# Nanobody substitutions against small nuclear ribonucleoprotein E: questions and answers

The binder covers a mixed surface on its target, small nuclear ribonucleoprotein E, a core component of the spliceosome. Helix, strand and loop residues all contribute, and greasy patches sit beside charged and polar ones. The target sequence shown may be one domain of the protein.

Target sequence: MLQSVLLLCFSLSAVLQNLIFRYLQNRSRIQVWLYEQVNMRIEGCIIGFDEYMNLVLDDAEEIHSKTKSRKQLGRIMLKGDNITLLQSVSN

The binder is a nanobody, numbered sequentially along the chain shown.

Starting nanobody: QVQLVESGGGLVQAGGSLRLSCAASGFTSSNYTTHWYRQAPGKEREWVAAIFARSGNAHYADSVKGRFTISRDNAKNTVYLQMNSLKPEDTAVYYCNVLDIKSGSGFGHYWGQGTQVTVSS

Predicted complex (target, then binder):
Amino acid sequence: MLQSVLLLCFSLSAVLQNLIFRYLQNRSRIQVWLYEQVNMRIEGCIIGFDEYMNLVLDDAEEIHSKTKSRKQLGRIMLKGDNITLLQSVSN
Amino acid sequence: QVQLVESGGGLVQAGGSLRLSCAASGFTSSNYTTHWYRQAPGKEREWVAAIFARSGNAHYADSVKGRFTISRDNAKNTVYLQMNSLKPEDTAVYYCNVLDIKSGSGFGHYWGQGTQVTVSS
């Protein structure tokens, strides 16, 4: 379950901080999964964050799960409370 | 509006040390992160280190870990980058950067003008 994975897998703050700094260091494009949002994801490059895991993404896109369409969002901020998963876009 | 002023750059021999400062004013929240980036001529900007304002937790790029130390003086609103065991590869313009996430949904992302660091062999 998403809640169990979040609680079980990690000391929340330390693991997330290290992961986000690795993405910053590598300039990785990431996908972001939002709490209770099954119909879309956000993809973008992290250009900043704070200790509450609020993220600023550049070149961000909204990806709709059903249509596979992409909507350009530009530079946005995501509230840390809504984030359930960060994943590198491996290509 | 937030203003960031870097200082402390200069010319130094390999193996030497410098301490950079990033003095900030105009913060509107305590919810912010200060970063150091650097950019050598003809190269992309590289993240170096970060420190959170409230916790003081610090993080470093692999290339500088063990040699650089980021720290913060809250009373002066100043972040420092102590650079030891400098190498010619550390030659770059060093920029400080602040992400200031405001209450509600707003945020500000600010850059300083940069300070040149040159490490000669």

On the target, the helical part includes Q17, F21 and Q25, the strands include I47, F49, D50 and V56, and the loops include R27, E51, Y52 and R75. In the starting model, binder F52 in CDR2 touches target Q17, F21, F49, D50 and E51. Binder L99, I101 and F107 in CDR3 cover mostly apolar strand residues, and binder E44 in the framework forms a salt bridge with target R27.

Nothing here was tested in the laboratory: all structures and all effects on binding are computed. Each trial makes one substitution in the running best, which changes only when a variant is predicted to bind better.

## Trial 1: L to E at position 99

Report the expected binding outcome of L to E at position 99, in CDR3, relative to the running best.

Prediction: Likely impaired relative to the running best, which stays as it was. Binder L99 rests against target G48, F49 and V56. With E99 the model finds no placement it can trust, so the new contacts can't be read. A likely reason is that a charged side chain poorly replaces a greasy one beside F49 and V56.

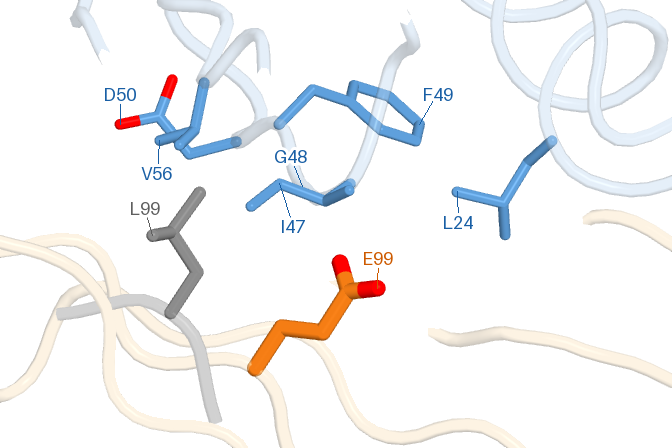
L to E at position 99 near target G48, F49 and V56, with the old side chain gray, the new one orange and target residues blue. These views use one predicted model apiece and draw its polar contacts as dashes; the text goes by what most predictions agree on, which may be fewer bonds.

## Trial 2: R to K at position 54

Is binding to the target worse or better with R to K at position 54, in CDR2?

Prediction: Neither; about unchanged, so the running best stays. The backbone of binder R54 hydrogen-bonds to target E51. That bond is absent with K54, which only grazes target E51 and Y52, while binder E44 gains contact with target R27. Both side chains are long and positively charged, which may be why little changes.

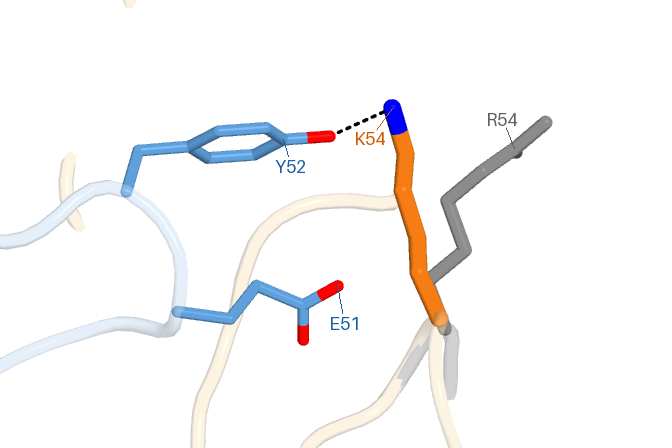
R to K at position 54, drawn with target E51 and Y52.

## Trial 3: T to K at position 33

If T became K at position 33, in CDR1, would binding to the target suffer?

Prediction: Yes, binding would suffer badly, and the substitution is not kept. The side chain of binder T33 hydrogen-bonds to the backbone of target F49. K33 has no reliable modelled position, so what it would touch is unknown. Its greater length and its charge probably fit poorly where a small side chain sat.

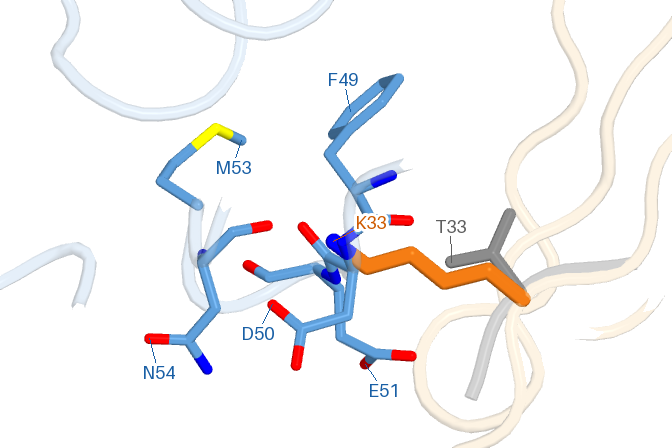
T to K at position 33, laid onto the earlier design's pose, near target F49, D50 and E51.

## Trial 4: H to Y at position 109

I'd welcome your opinion: does H to Y at position 109, in CDR3, push the predicted affinity up or down?

Prediction: Up. This variant becomes the running best. Binder H109 lies against target I47, and Y109 does the same. Elsewhere, binder D62 loses its salt bridge with target R22, and binder K65 no longer sits near that like charge. The larger aromatic ring may suit apolar I47 better, though the contacts alone don't prove it.

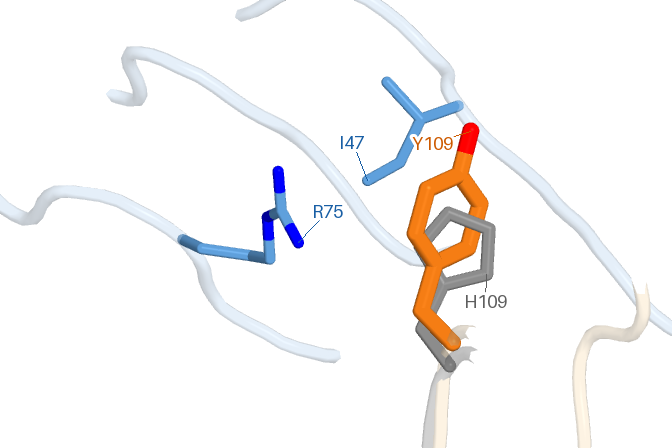
H to Y at position 109, drawn with target I47 and R75.

## Trial 5: F to G at position 52

Where does the variant with F to G at position 52, in CDR2, land relative to the running best?

Prediction: Far below it, so Y109 is carried forward with F52 intact. Binder F52 spans target Q17, F21, F49, D50 and E51; G52 merely brushes E51. Binder T33, H35 and Y37 shift their contacts, and Y37 gains a hydrogen bond to the backbone of target I47, but these changes don't rescue the prediction. Losing the whole aromatic side chain is the likely reason.

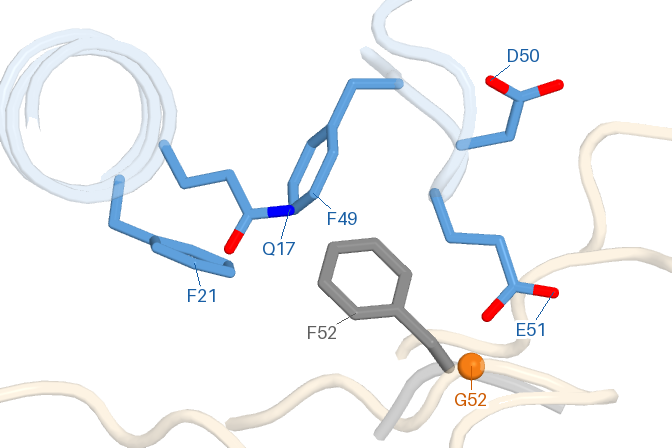
F to G at position 52 among target Q17, F21, F49, D50 and E51.

## Trial 6: S to T at position 105

Report the expected binding outcome of S to T at position 105, in CDR3, relative to the running best.

Prediction: Likely comparable, and the running best stays. Binder S105 has only a marginal contact with target M77, and T105 has the same. Binder F107 additionally reaches target I76. A small polar residue replaces another at the edge of the interface, which probably explains the small effect.

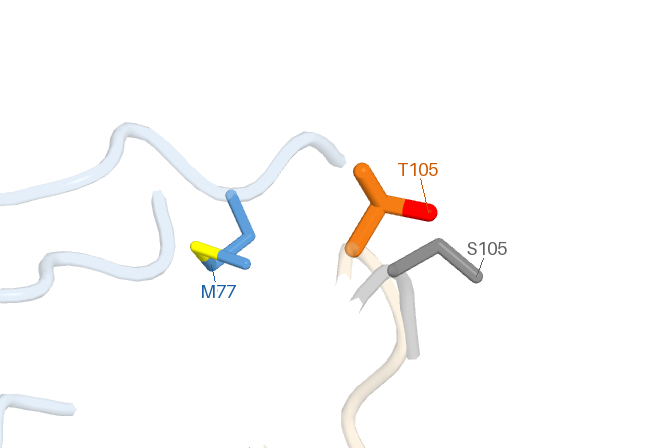
S to T at position 105, drawn with target M77.

## Trial 7: Y to D at position 109

Is binding to the target worse or better with Y to D at position 109?

Prediction: Worse, so Y109 remains. Binder Y109 covers target I47. D109 gives up that contact and forms a salt bridge with target R75 instead. Two other contacts also vanish: binder H35 with target F21, and the backbone hydrogen bond from binder R45 to target R27. The new charge pair apparently doesn't repay the lost apolar contact.

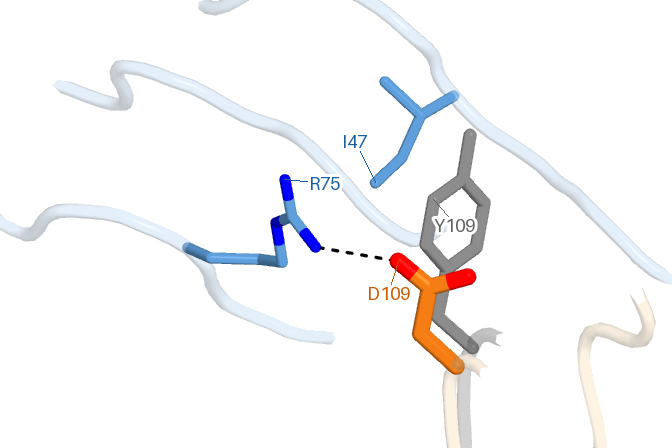
Y to D at position 109, drawn with target I47 and R75.

## Trial 8: T to V at position 33

If T became V at position 33, would binding to the target suffer?

Prediction: No, it would hold steady, and the running best is unchanged. V33 cannot make the side-chain hydrogen bond that binder T33 makes to the backbone of target F49; it touches target D50 instead. Binder D62 regains its salt bridge with target R22, while the backbone of binder S55 loses its bond to target E51. V is close to T in size, which may be why it is tolerated.

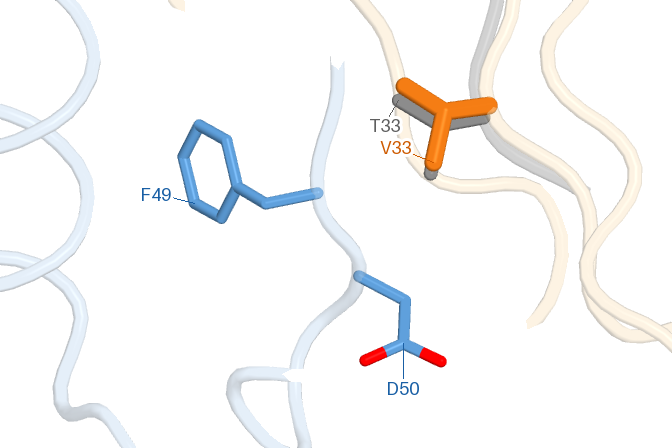
T to V at position 33, drawn with target F49 and D50.

## Trial 9: F to Y at position 52

I'd welcome your opinion: does F to Y at position 52 push the predicted affinity up or down?

Prediction: Down, so F52 stays. Y52 gains a hydrogen bond to target Q17 and keeps its contacts with F49, D50 and E51, but loses the one with F21. Binder H59 loses its hydrogen bond to target N18, and binder D62 gains bonds to R22 and Q25. The added polar group probably suits the greasy part of this site less well.

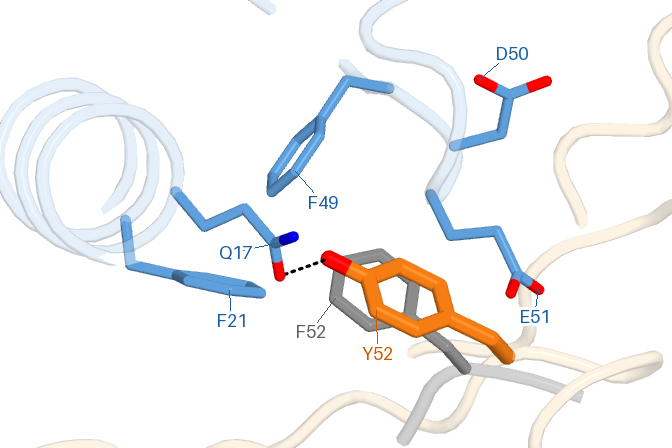
F to Y at position 52 among target Q17, F21, F49, D50 and E51.

## Trial 10: F to W at position 107

Where does the variant with F to W at position 107, in CDR3, land relative to the running best?

Prediction: On par, so F107 is retained. Binder F107 touches target V56, R75 and M77; W107 keeps all three and adds I76. Binder Y109 gains a hydrogen bond to the backbone of target I47, while binder I101 loses contact with D50. Either large aromatic side chain seems to serve here.

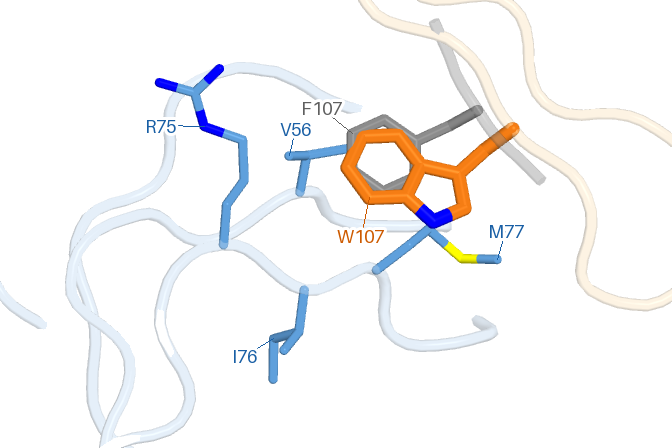
F to W at position 107 beside target V56, R75, I76 and M77.

## Trial 11: Y to I at position 109

Report the expected binding outcome of Y to I at position 109 relative to the running best.

Prediction: Likely comparable, and Y109 stays in the running best. I109 still covers target I47. Binder D62 regains its salt bridge with target R22 and binder F107 reaches I76, while binder H35 loses F21. An apolar side chain appears sufficient at this position, with no clear need for an aromatic ring.

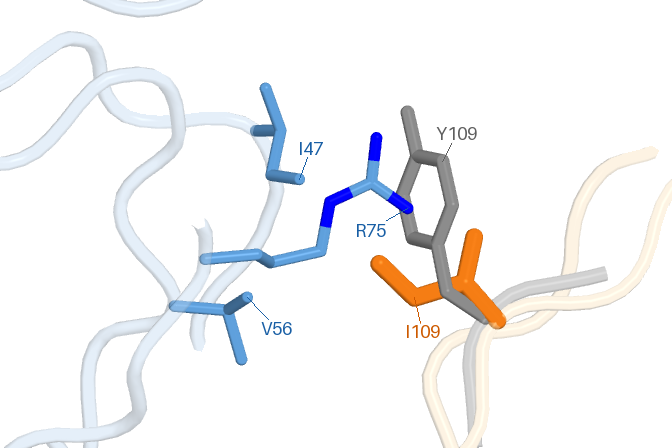
Y to I at position 109, drawn with target I47, V56 and R75.

## Trial 12: T to K at position 33, with Y109 in place

Is binding to the target worse or better with T to K at position 33, now that the running best carries Y109?

Prediction: Far worse, and T33 stays. As on the starting background, binder T33 bonds to the backbone of target F49, and K33 yields no dependable pose. V33 lost the same hydrogen bond without harm, so the missing bond alone is a poor explanation. The length and charge of K remain the likelier problem.

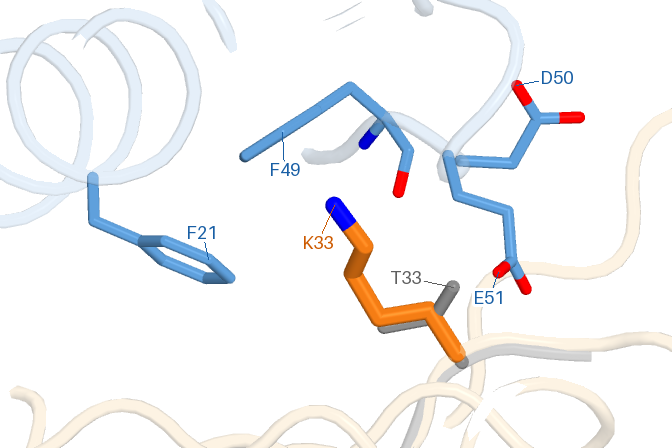
T to K at position 33, laid onto the earlier design's pose, near target F21, F49, D50 and E51.

## Trial 13: H to L at position 59

If H became L at position 59, in CDR2, would binding to the target suffer?

Prediction: Yes, binding would suffer, so H59 is kept. Binder H59 hydrogen-bonds to target Q17 and N18 and also touches Q17 and F21. L59 keeps the touching contacts but cannot make the side-chain hydrogen bonds. Losing that polar pairing is the likely cost; a new contact between binder N31 and target Y52 doesn't offset it.

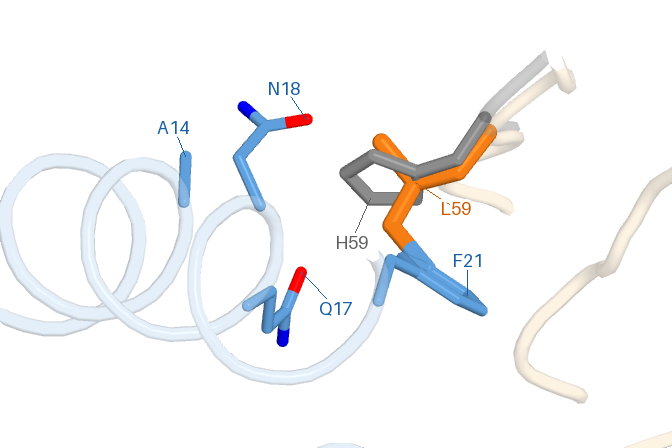
H to L at position 59 beside target A14, Q17, N18 and F21.

## Trial 14: F to D at position 52

I'd welcome your opinion: does F to D at position 52 push the predicted affinity up or down?

Prediction: Down, by a wide margin, and F52 remains. The model offers no believable placement for D52, so its contacts are unknown. D is smaller than F and negatively charged, a probable mismatch for a site that includes target F21 and F49 as well as acidic D50 and E51.

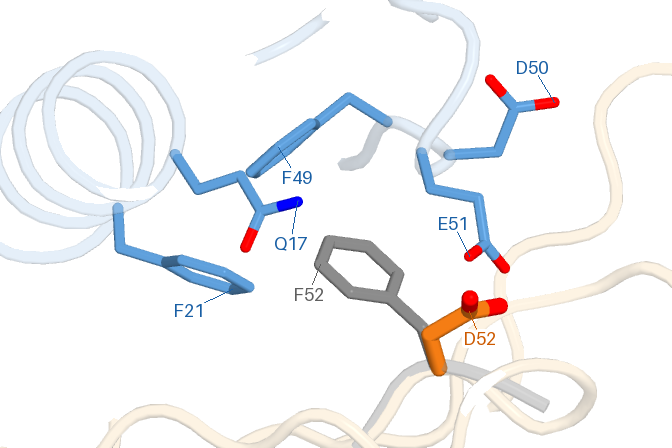
F to D at position 52, laid onto the earlier design's pose, among target Q17, F21, F49, D50 and E51.

## Trial 15: F to V at position 52

Where does the variant with F to V at position 52 land relative to the running best?

Prediction: Below it, so the running best stands. V52 keeps only target E51 out of the five residues that F52 touches. Binder N31 gains Y52, binder A61 gains Q25, and binder D62 regains its salt bridge with R22, but the backbone bond from binder S55 to E51 disappears. V is apolar yet probably too small to cover this site.

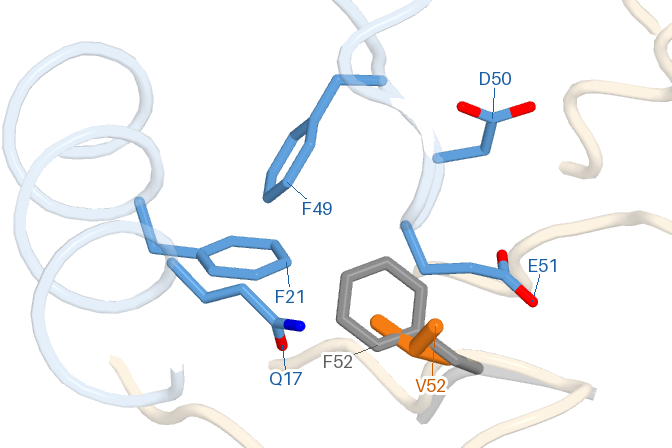
F to V at position 52 among target Q17, F21, F49, D50 and E51.

## Trial 16: F to A at position 52

Report the expected binding outcome of F to A at position 52 relative to the running best.

Prediction: Likely strongly impaired, and F52 is kept. A52 leaves the model without a pose worth interpreting, so no new contacts can be claimed. The likely reason is again size: A is apolar but far smaller than the aromatic side chain it replaces.

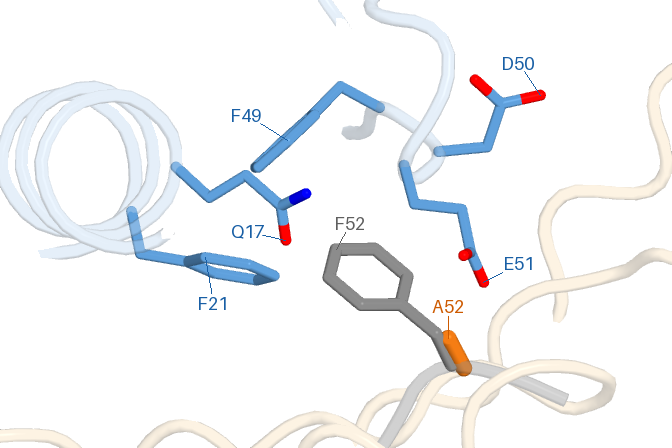
F to A at position 52 among target Q17, F21, F49, D50 and E51.

## Trial 17: D to E at position 100

Is binding to the target worse or better with D to E at position 100, in CDR3?

Prediction: Better. E100 joins Y109 in the running best. Neither D100 nor E100 has a steady contact with the target. Binder F107 gains contact with target I76, but that also happened in trials with no predicted improvement. The contacts therefore don't explain this result.

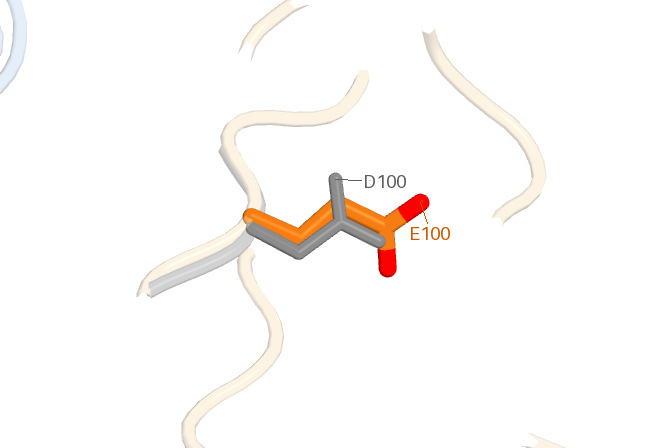
D to E at position 100, with no target residue close enough to be drawn.

## Trial 18: H to M at position 35

If H became M at position 35, in CDR1, would binding to the target suffer?

Prediction: No, binding would actually improve, and M35 is carried forward. Binder H35 touches target F21; M35 makes only light contact with F21, L24, I47 and G48. Its apolar side chain may suit these largely greasy neighbors. Binder Y109 also gains a hydrogen bond to the backbone of I47, though the same gain brought no improvement with W107.

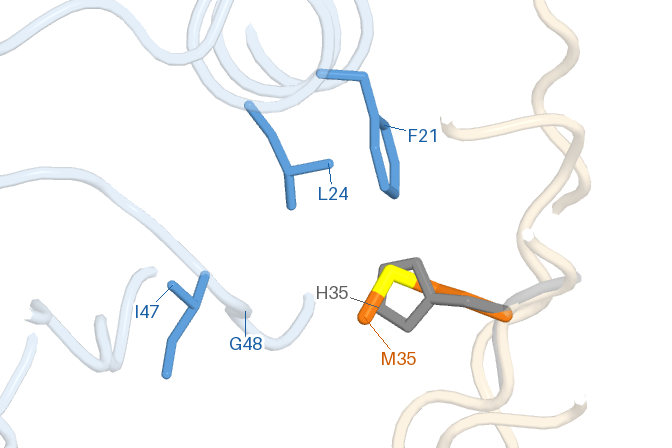
H to M at position 35, drawn with target F21, L24, I47 and G48.

## Trial 19: A to I at position 50

I'd welcome your opinion: does A to I at position 50, in CDR2, push the predicted affinity up or down?

Prediction: Down, and by a lot, so A50 stays. I50 keeps target F21 and adds F49, yet binder T33 loses its bond to the F49 backbone, binder R45 its backbone bond to R27, and binder H59 its bond to Q17. The bulkier side chain may disturb its surroundings, but that is only an inference.

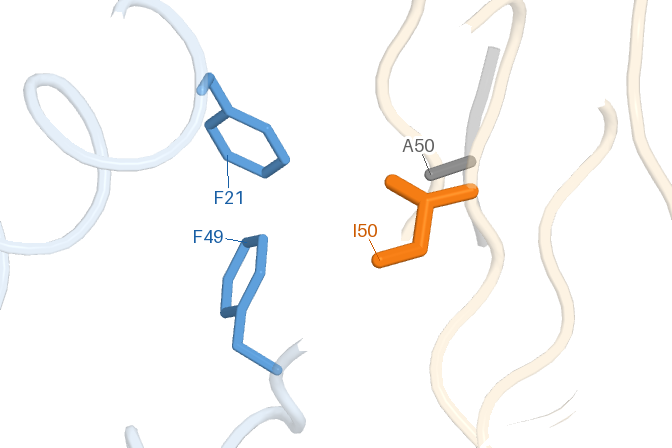
A to I at position 50, drawn with target F21 and F49.

## The overall best and what this target wants

The overall best carries Y109, E100 and M35, and is predicted to bind far better than the start.

Final nanobody: QVQLVESGGGLVQAGGSLRLSCAASGFTSSNYTTMWYRQAPGKEREWVAAIFARSGNAHYADSVKGRFTISRDNAKNTVYLQMNSLKPEDTAVYYCNVLEIKSGSGFGYYWGQGTQVTVSS

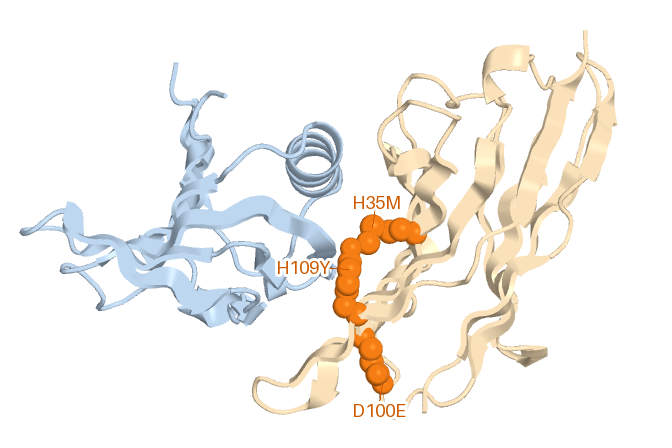
The whole final complex, target pale blue and binder pale orange, with the side chains that differ from the start as orange spheres.

The predictions favor a large, apolar aromatic at binder position 52, where F covers target Q17, F21, F49, D50 and E51. Every replacement tried there is predicted to be worse: Y and V plainly, G, A and D by far more. Nearby, they favor H at 59, which pairs with target Q17 and N18, and small A at 50.

In CDR3, they favor apolar contact. L at 99 suits target G48, F49 and V56 better than E, and either F or W serves at 107. At 109, Y and I are predicted to do equally well against target I47, and both better than D. M at 35 looks favorable, and so does E at 100, though for no visible reason.

At position 33, keep the side chain small: T and V are comparable, while K is predicted to be far worse. Positions 54 and 105 tolerate the close substitutions tried.

Above all, the predictions advise against putting charge at 33, 52, 99 or 109, shrinking F52, or enlarging A50. A new salt bridge or hydrogen bond is no guarantee of gain: D109 and Y52 each made one and still fell behind.